The target was a DUF4352 domain-containing protein from Erysipelotrichaceae.

Target sequence: MQLYETVNGEIKVRLLRDHQPNQAMLNEFQTAQFDCKMTKMELCGNRLHGYEVDEPACFLKVFLSLRNVTSDEIFIYKEDFQLSYDKKKFSFEAEDEFGVSGQFPNVIELDADETKEGCLVFLIPKGAAQILFTYHEYADEEDPGKTYRLRYVLK

Starting binder sequence: RPAIEFEFPYDPAAGTLEPIDPALFEEHDVDLAELLAQARLRGRLSNLKGDDGNRIRLRAREID

The predicted pose of the binder on its target:
Amino acid sequence: MQLYETVNGEIKVRLLRDHQPNQAMLNEFQTAQFDCKMTKMELCGNRLHGYEVDEPACFLKVFLSLRNVTSDEIFIYKEDFQLSYDKKKFSFEAEDEFGVSGQFPNVIELDADETKEGCLVFLIPKGAAQILFTYHEYADEEDPGKTYRLRYVLK
Amino acid sequence: RPAIEFEFPYDPAAGTLEPIDPALFEEHDVDLAELLAQARLRGRLSNLKGDDGNRIRLRAREID
């Protein structure tokens, strides 16, 4: 049984999760430099940290544990994580820092063997259910790079 | 695929996107309604945070 597959140079994780009171995260991926474990998703409604967006939208927190598996300091860029929902054509970046407790900064610094935990915040439509969470590892014109995907079902 | 940065004119006083010429997006096979929905949300949040910029930039990647 395969937990993931490669499609066009992308690694997909095929584990799906419904909402659960004891949501132990089994979805993870390993890049060349770090392990990423999605520990939970939390749907926060249309209000977060004093900001209220117009309906029909919700804030979604995606909680990650990031572990540097190299012997050097590394930098993980928040903009390389993206999220889409309900099979939309585009994925979108997480929101900039605005004071949410545990929100990752735009550049996440990890010393050798260090683990940091935190969250990313996304705006999604109210009622969105099928989440595709994506990390884009380095790419250039001669090396298209690698993409890592986790799927999660809200509700 | 590389990220594409879409730019939407925004009226910060009204808290709304300004009218969009769909031809500006014809080079991309896009669901313009999807992009506009996200741009509206990002513009509203930016406005609530006190930004008074007249452009909303939305960085997105196409999913295969």

All structures and changes in binding described here were computed, not measured.

## Variant 1

R59L/A60V seemed, in the prediction, to bind far less strongly than the starting design, which stayed the incumbent. In the binder's third strand, R59 had formed salt bridges with target E79 and E93, and A60 had rested against target F90 and F92. The variant could not be placed reliably. Leucine cannot pair with acids, and valine may have crowded the aromatic rings, but the two effects were not separated.

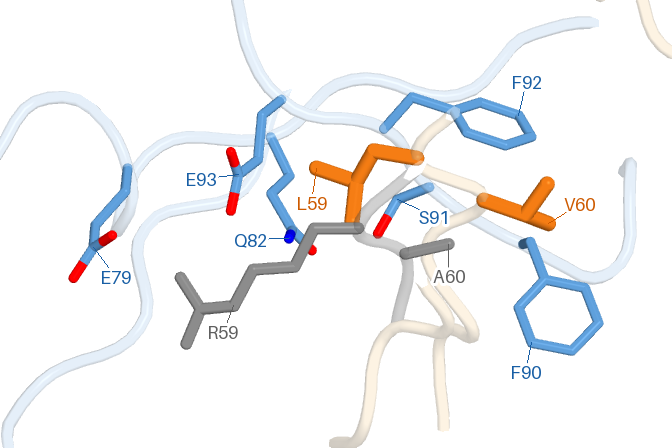
R59L/A60V laid onto the earlier pose near target E79, F90, F92 and E93, with old side chains gray, new ones orange and target residues blue. Dashes in these pictures mark polar contacts in a single prediction; the description keeps to bonds found in a majority of the models.

## Variant 2

E34F/L35F was predicted to be highly favorable for binding and became the incumbent. In the binder's second helix, E34 had lain against target K88, F90 and F92 and hydrogen-bonded to the target backbone. The pose shifted, and F34 settled among target A57, Y85, F92, L123, I124 and P125. F35 kept the leucine's contact with target F92 but not F90.

Burying an aromatic ring in this hydrophobic patch probably outweighed the lost hydrogen bonds, which included those from binder Q38 to target Y85 and L123. Neither mutation was tested alone.

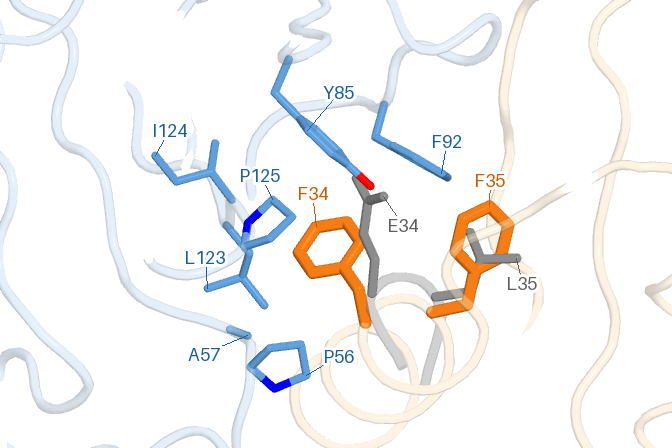
E34F/L35F near target A57, Y85, F92, L123, I124 and P125, with the old binder laid onto the new pose.

## Variant 3

With A33E/Q38N/I63V applied, binding was expected to strengthen, and this variant became the incumbent. In the second helix, E33 touched target P56 as alanine had. The shorter N38 kept target L123 but gave up F92 and a hydrogen bond to E95. Near the binder's C terminus, V63 retained the backbone pairing with target K89 and exchanged S84 and L132 for F90 and S91. Binder L45 also reached target D96. The smaller side chains may have let the binder seat better, though no single contact explained the gain.

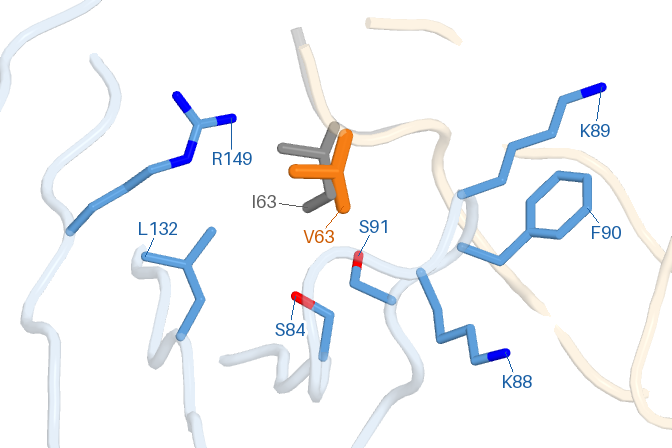
I63V among target S84, K89, F90, S91 and L132.

## Variant 4

K49R/L58A/E62Q was predicted to bind far less tightly than the incumbent. Binder K49 and E62 had formed salt bridges with target D96 and K89, respectively, while binder L58 had covered target F92. No dependable pose emerged. Arginine preserves the positive charge, so the lost hydrophobic bulk at 58 and lost charge at 62 were the likelier causes.

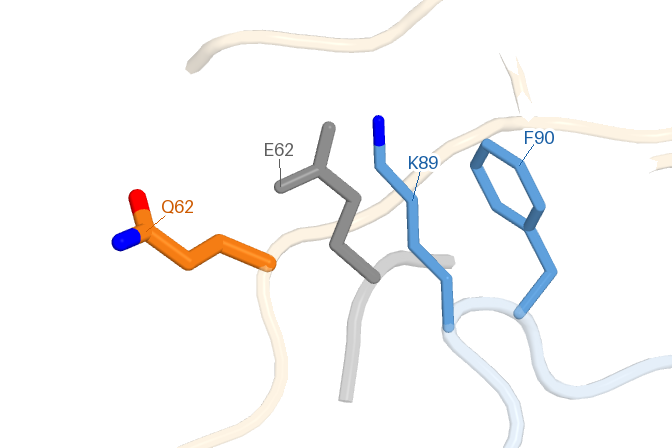
E62Q laid onto the earlier pose beside target K89 and F90.

## Variant 5

The E27A/G53A mutant was expected to bind about as well as the incumbent and was not adopted. Neither binder E27, in the first helix, nor G53, in a loop, had held a lasting contact with the target. Afterwards A27 only grazed target K89 and A53 stayed clear, consistent with both lying outside the main interface.

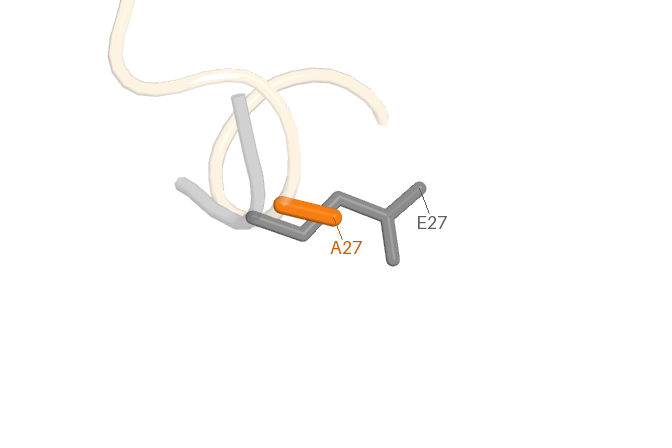
E27A, with no target residue near enough to draw.

## Variant 6

E27A/H28L appeared in the model to bind less strongly than the incumbent. Binder A27 stayed off the target, and L28 brushed target K89 and F90 much as histidine had. Elsewhere, binder D31 gained a hydrogen bond to target Y85, while binder L41 lost Y51 and E95. Since E27A had been tolerated in variant 5, suspicion fell on H28L, perhaps through an indirect effect on seating.

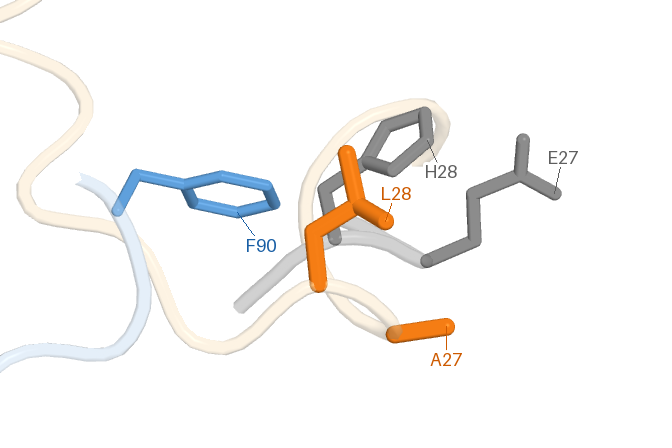
H28L and E27A, shown with target F90.

## Variant 7

F34R/R59Y was computed to be highly unfavorable for binding. Binder F34 had filled the hydrophobic patch around target Y85, F92 and L123, and binder R59 had paired with target E93. The model found no convincing arrangement for the complex. A charge in that patch and a broken salt bridge could each have contributed.

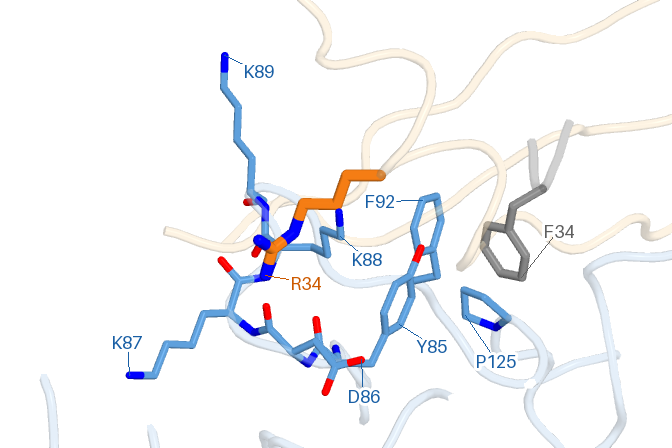
F34R laid onto the earlier pose near target Y85, K88, F92 and P125.

## Variant 8

When F34Y/L41V was applied, predicted binding weakened sharply, and the binder's position became uncertain. Tyrosine added a hydroxyl where binder F34 had met largely nonpolar surroundings. Valine shortened binder L41, which had spanned target Y51, V53, F59, E95 and L123, and it also suits helices less well. Both mutations were conservative, suggesting that at least one site needed a close fit.

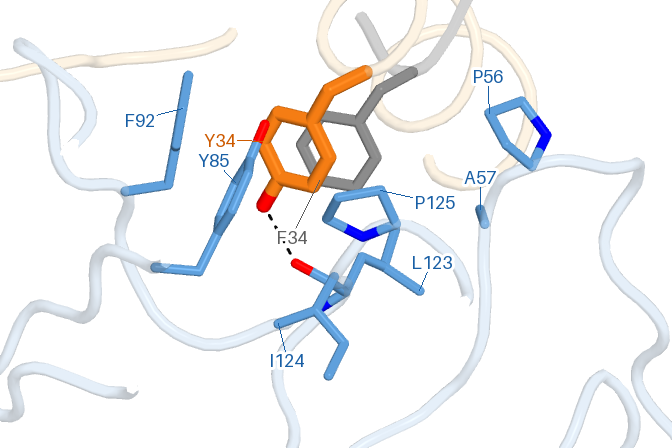
F34Y among target A57, Y85, F92, L123, I124 and P125.

## Variant 9

N38Q/N54R was expected to bind less tightly than the incumbent. Binder Q38 kept target L123 and recovered F92 and the hydrogen bond to E95, while binder loop position 54 had no persistent contact before or after. However, binder L45 lost target D96 and binder V63 lost F90, both gained in variant 3. Extra contacts at one position may have come at the expense of others.

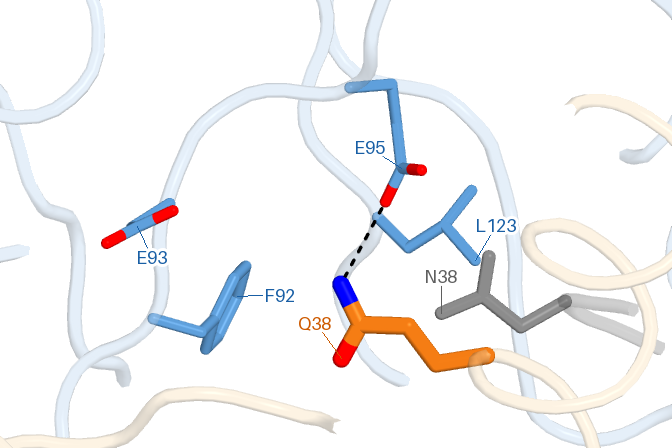
N38Q beside target F92, E93, E95 and L123.

## Variant 10

The V30L/D31N/L41H mutant was predicted to bind far less avidly than the incumbent. In the binder loop, L30 still lay on target F90, and N31 skimmed target P56 and P125, where aspartate had made no lasting contact. Binder H41 kept target V53, F59 and L123 but lost Y51 and E95, and binder R42 lost its hydrogen bond to the target E93 backbone. A polar ring on this mostly hydrophobic surface was the most plausible cause.

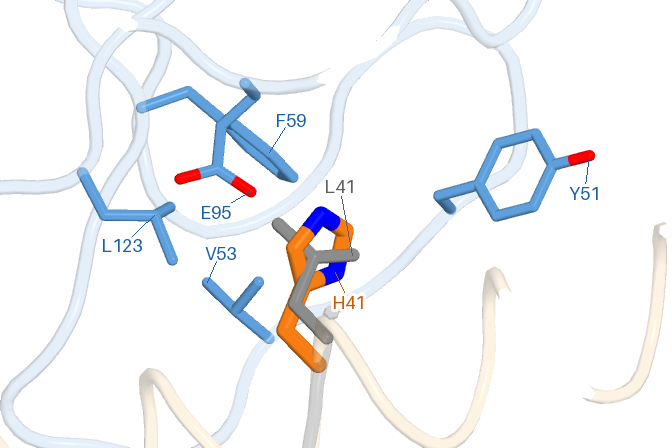
L41H among target Y51, V53, F59, E95 and L123.

## Variant 11

It seemed from the prediction that L17V/H28L bound far less strongly than the incumbent. Position 17, in the binder's second strand, made no sustained target contact with either residue, and position 28 remained marginal. Binder F6 lost target F90, and binder L48 moved from target F98 to Y51. The direct contacts did not explain so large a drop; valine may have disturbed the binder's own packing.

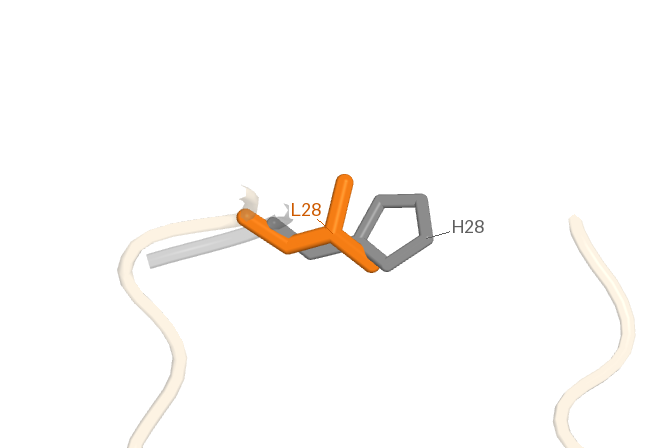
H28L, with no target residue within drawing range.

## Variant 12

R44Y/L45K was strongly unfavorable for predicted binding. Binder R44 had lain along target Y51 and hydrogen-bonded to the E52 backbone, whereas Y44 held neither contact. Binder K45, like leucine, touched target Y51 and F98, and it added a salt bridge to E95 and a hydrogen bond to the D96 backbone. Yet binder L41 lost target E95, and binder R42 lost its bond to E93. The new charge pair evidently did not offset the losses, and lysine may have suited the aromatic neighbors poorly.

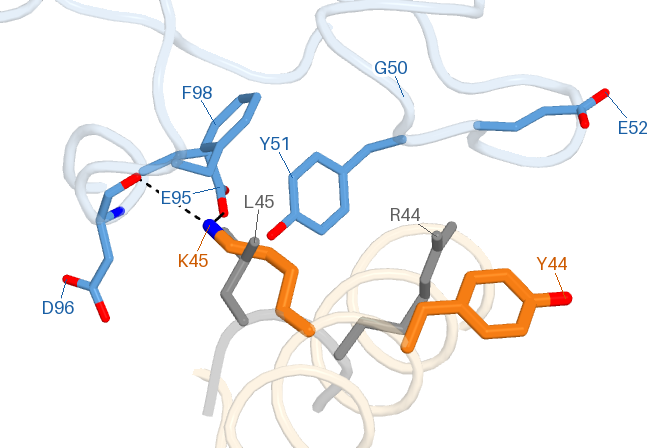
L45K and R44Y near target Y51, E52, E95, D96 and F98.

## Variant 13

Applying E27A/H28L/N38Q was predicted to weaken binding. Binder positions 27 and 28 remained peripheral. Binder Q38 added target F92 to L123, this time without bonding to E95, and binder L45 again lost target D96. The outcome resembled variant 6, so glutamine offered no apparent rescue.

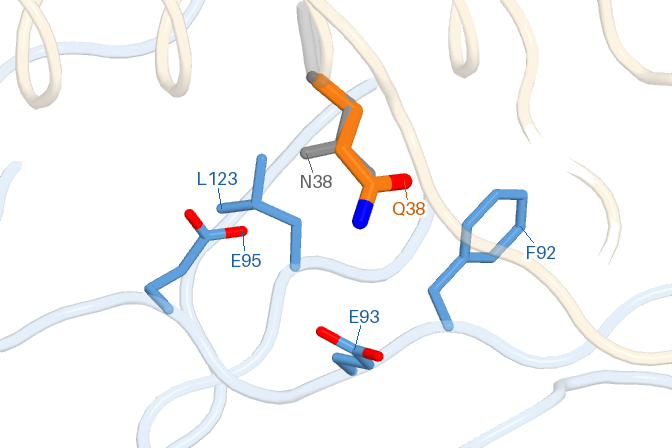
N38Q near target F92, E93, E95 and L123.

## Variant 14

L45F/L58I/A60G was modelled as binding far less tightly than the incumbent. Binder F45 kept target Y51 and F98 but lost D96, and I58 still touched target F92. Binder G60 only skirted target F90 and F92, where alanine's methyl had fitted. Binder R59 gained a backbone pairing with target E93, while binder R42 lost its bond to that residue. Glycine's flexibility and missing methyl, or the bulk at 45, could have been responsible.

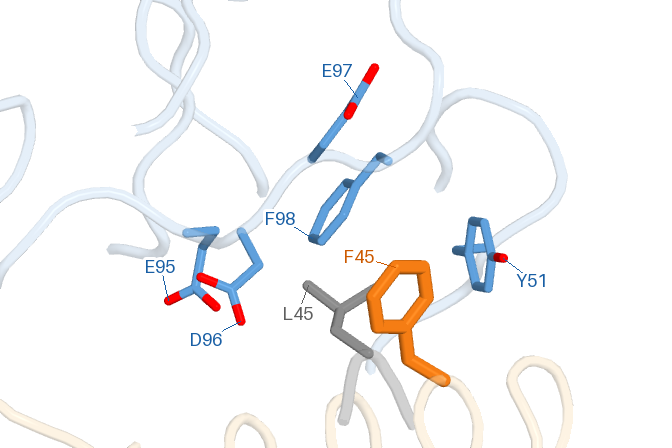
L45F beside target Y51, E95, D96 and F98.

## Variant 15

The V30I/E62R/V63F mutant was expected to bind far less avidly than the incumbent, and it yielded no trustworthy pose. All three binder positions had touched target F90, while E62 had formed a salt bridge and V63 a backbone pairing with target K89. Arginine would be expected to repel that lysine, and phenylalanine may have crowded the strand pairing.

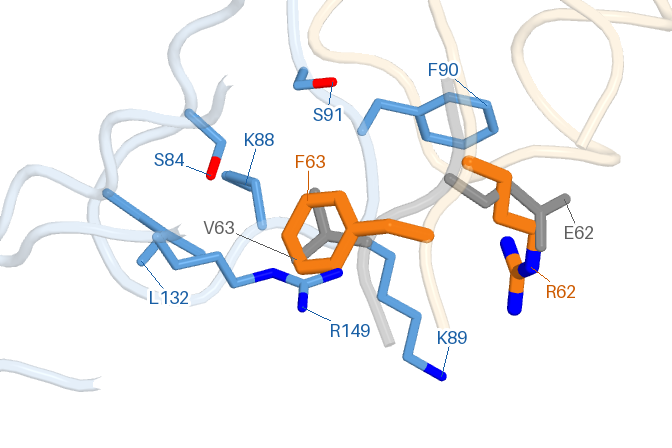
V63F and E62R near target K88, K89, F90, S91 and L132.

## Variant 16

H28L/N54R appeared to bind less strongly than the incumbent in the prediction. Binder L28 made the same glancing contact with target K89 and F90 as histidine, and R54, like asparagine, stayed off the target. The contacts offered no explanation, although every variant carrying H28L had fared worse.

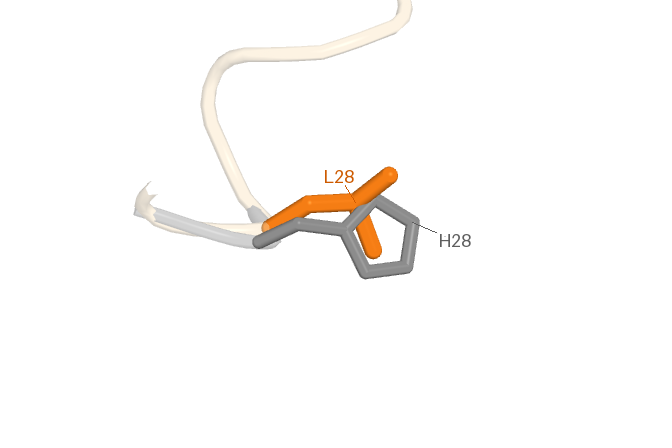
H28L, with no target residue close enough to show.

## Variant 17

H28Y/F35L/N38Q was predicted to be roughly neutral for binding, and the incumbent stayed. Binder Y28 made firmer contact with target F90 than histidine had, L35 kept target F92, and Q38 kept target L123 and bonded to E95. Binder F6 gained target F92 as F34 lost it, and binder L45 once more lost D96. Gains and losses may have cancelled. Tolerance of leucine at 35 suggested that F34 had supplied much of the benefit in variant 2.

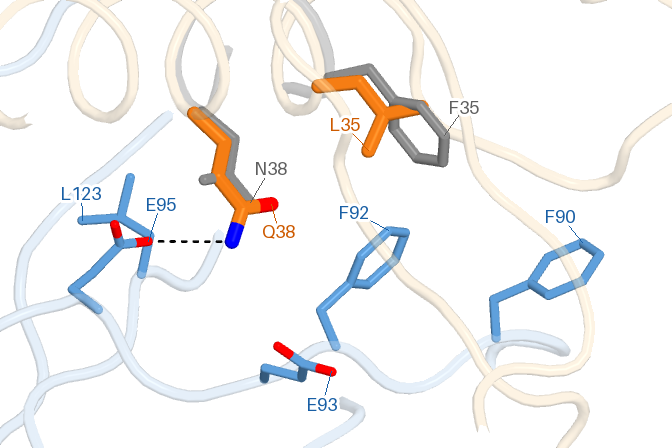
N38Q and F35L near target F90, F92, E95 and L123.

## Variant 18

With D31R/L58F applied, computed binding fell steeply, and no reliable complex was obtained. Binder D31 had made no lasting target contact, while binder L58 had sat against target F92. Phenylalanine may have overfilled that space, or arginine may have unsettled the loop leading into the second helix.

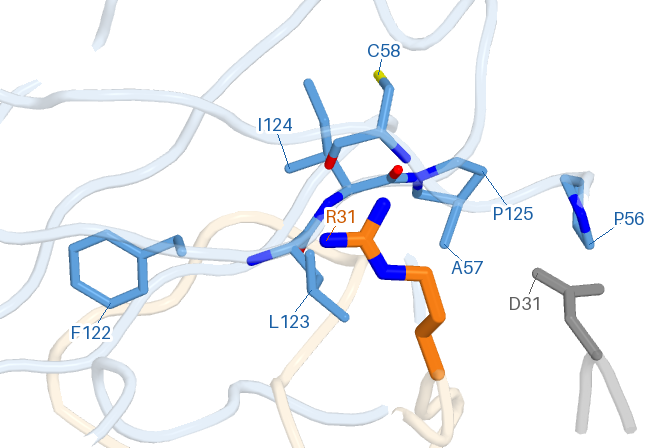
D31R laid onto the earlier pose near target P56, A57, L123 and P125.

## Variant 19

F6M/F35M/A37Q was predicted to bind far less tightly than the incumbent. In the binder's first strand, M6 touched target F92 in place of F90, while M35 stayed on target F92. Binder Q37 kept target D54, bonded to its backbone and reached A57. However, binder R40 lost its salt bridge to target D54, and binder F34 lost F92. Glutamine may have displaced the arginine, and flexible methionines may have supported the hydrophobic cluster less well than rings.

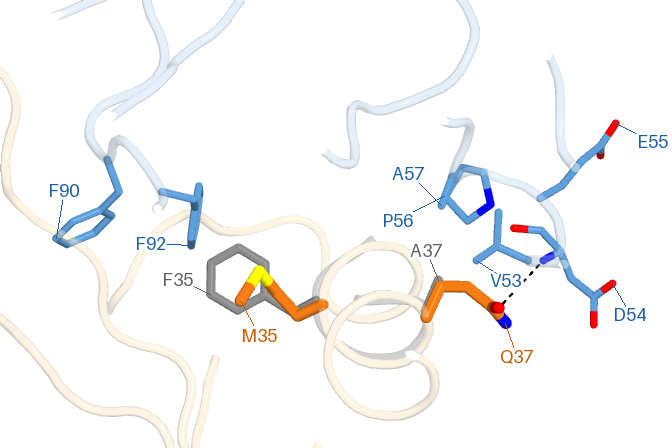
A37Q and F35M near target D54, A57, F90 and F92.

## Final design

The best design was variant 3, carrying A33E/E34F/L35F/Q38N/I63V. It had a confidently modelled interface and was predicted to bind far better than the start.

Final binder sequence: RPAIEFEFPYDPAAGTLEPIDPALFEEHDVDLEFFLANARLRGRLSNLKGDDGNRIRLRAREVD

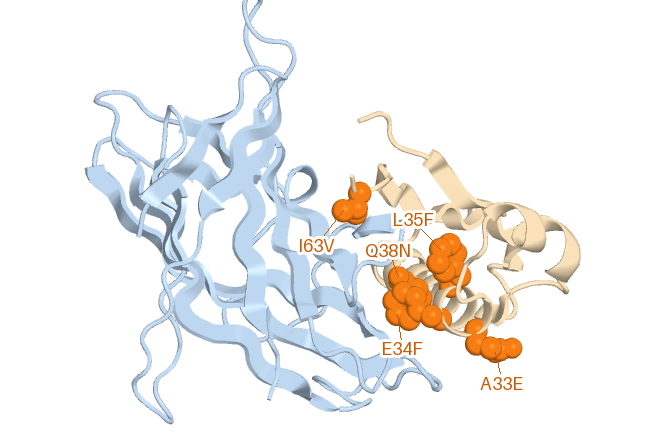
The final complex, with the target pale blue, the binder pale orange and side chains that differ from the start as orange spheres.

## What the target wants

The predictions favored a hydrophobic face on the binder's second helix: phenylalanine at 34 against target Y85, F92 and L123, leucine at 41 against Y51, V53 and F59, and leucine at 45 against Y51 and F98. Position 35 appeared to accept phenylalanine or leucine, and the short asparagine at 38 was never bettered. Binder F6, V30, L58 and A60 completed the cover over target F90 and F92, while binder R61 and V63 paired with the target backbone at S91 and K89.

Around this core, the models favored complementary charges. Binder R40, R42, K49 and R59 met target D54, E95, D96 and E93, respectively, and binder E62 met target K89. Binder R44 held target Y51 and the E52 backbone.

The predictions argued against polar or charged side chains at binder 34, 41 and 45, changes of size at 58 and 60, loss of the charges at 59 and 62, and leucine at 28. Because mutations always came in groups, these preferences remained inferences. Several variants gained a hydrogen bond or salt bridge and still fared worse, so the predictions favored preserving the overall fit over adding individual contacts.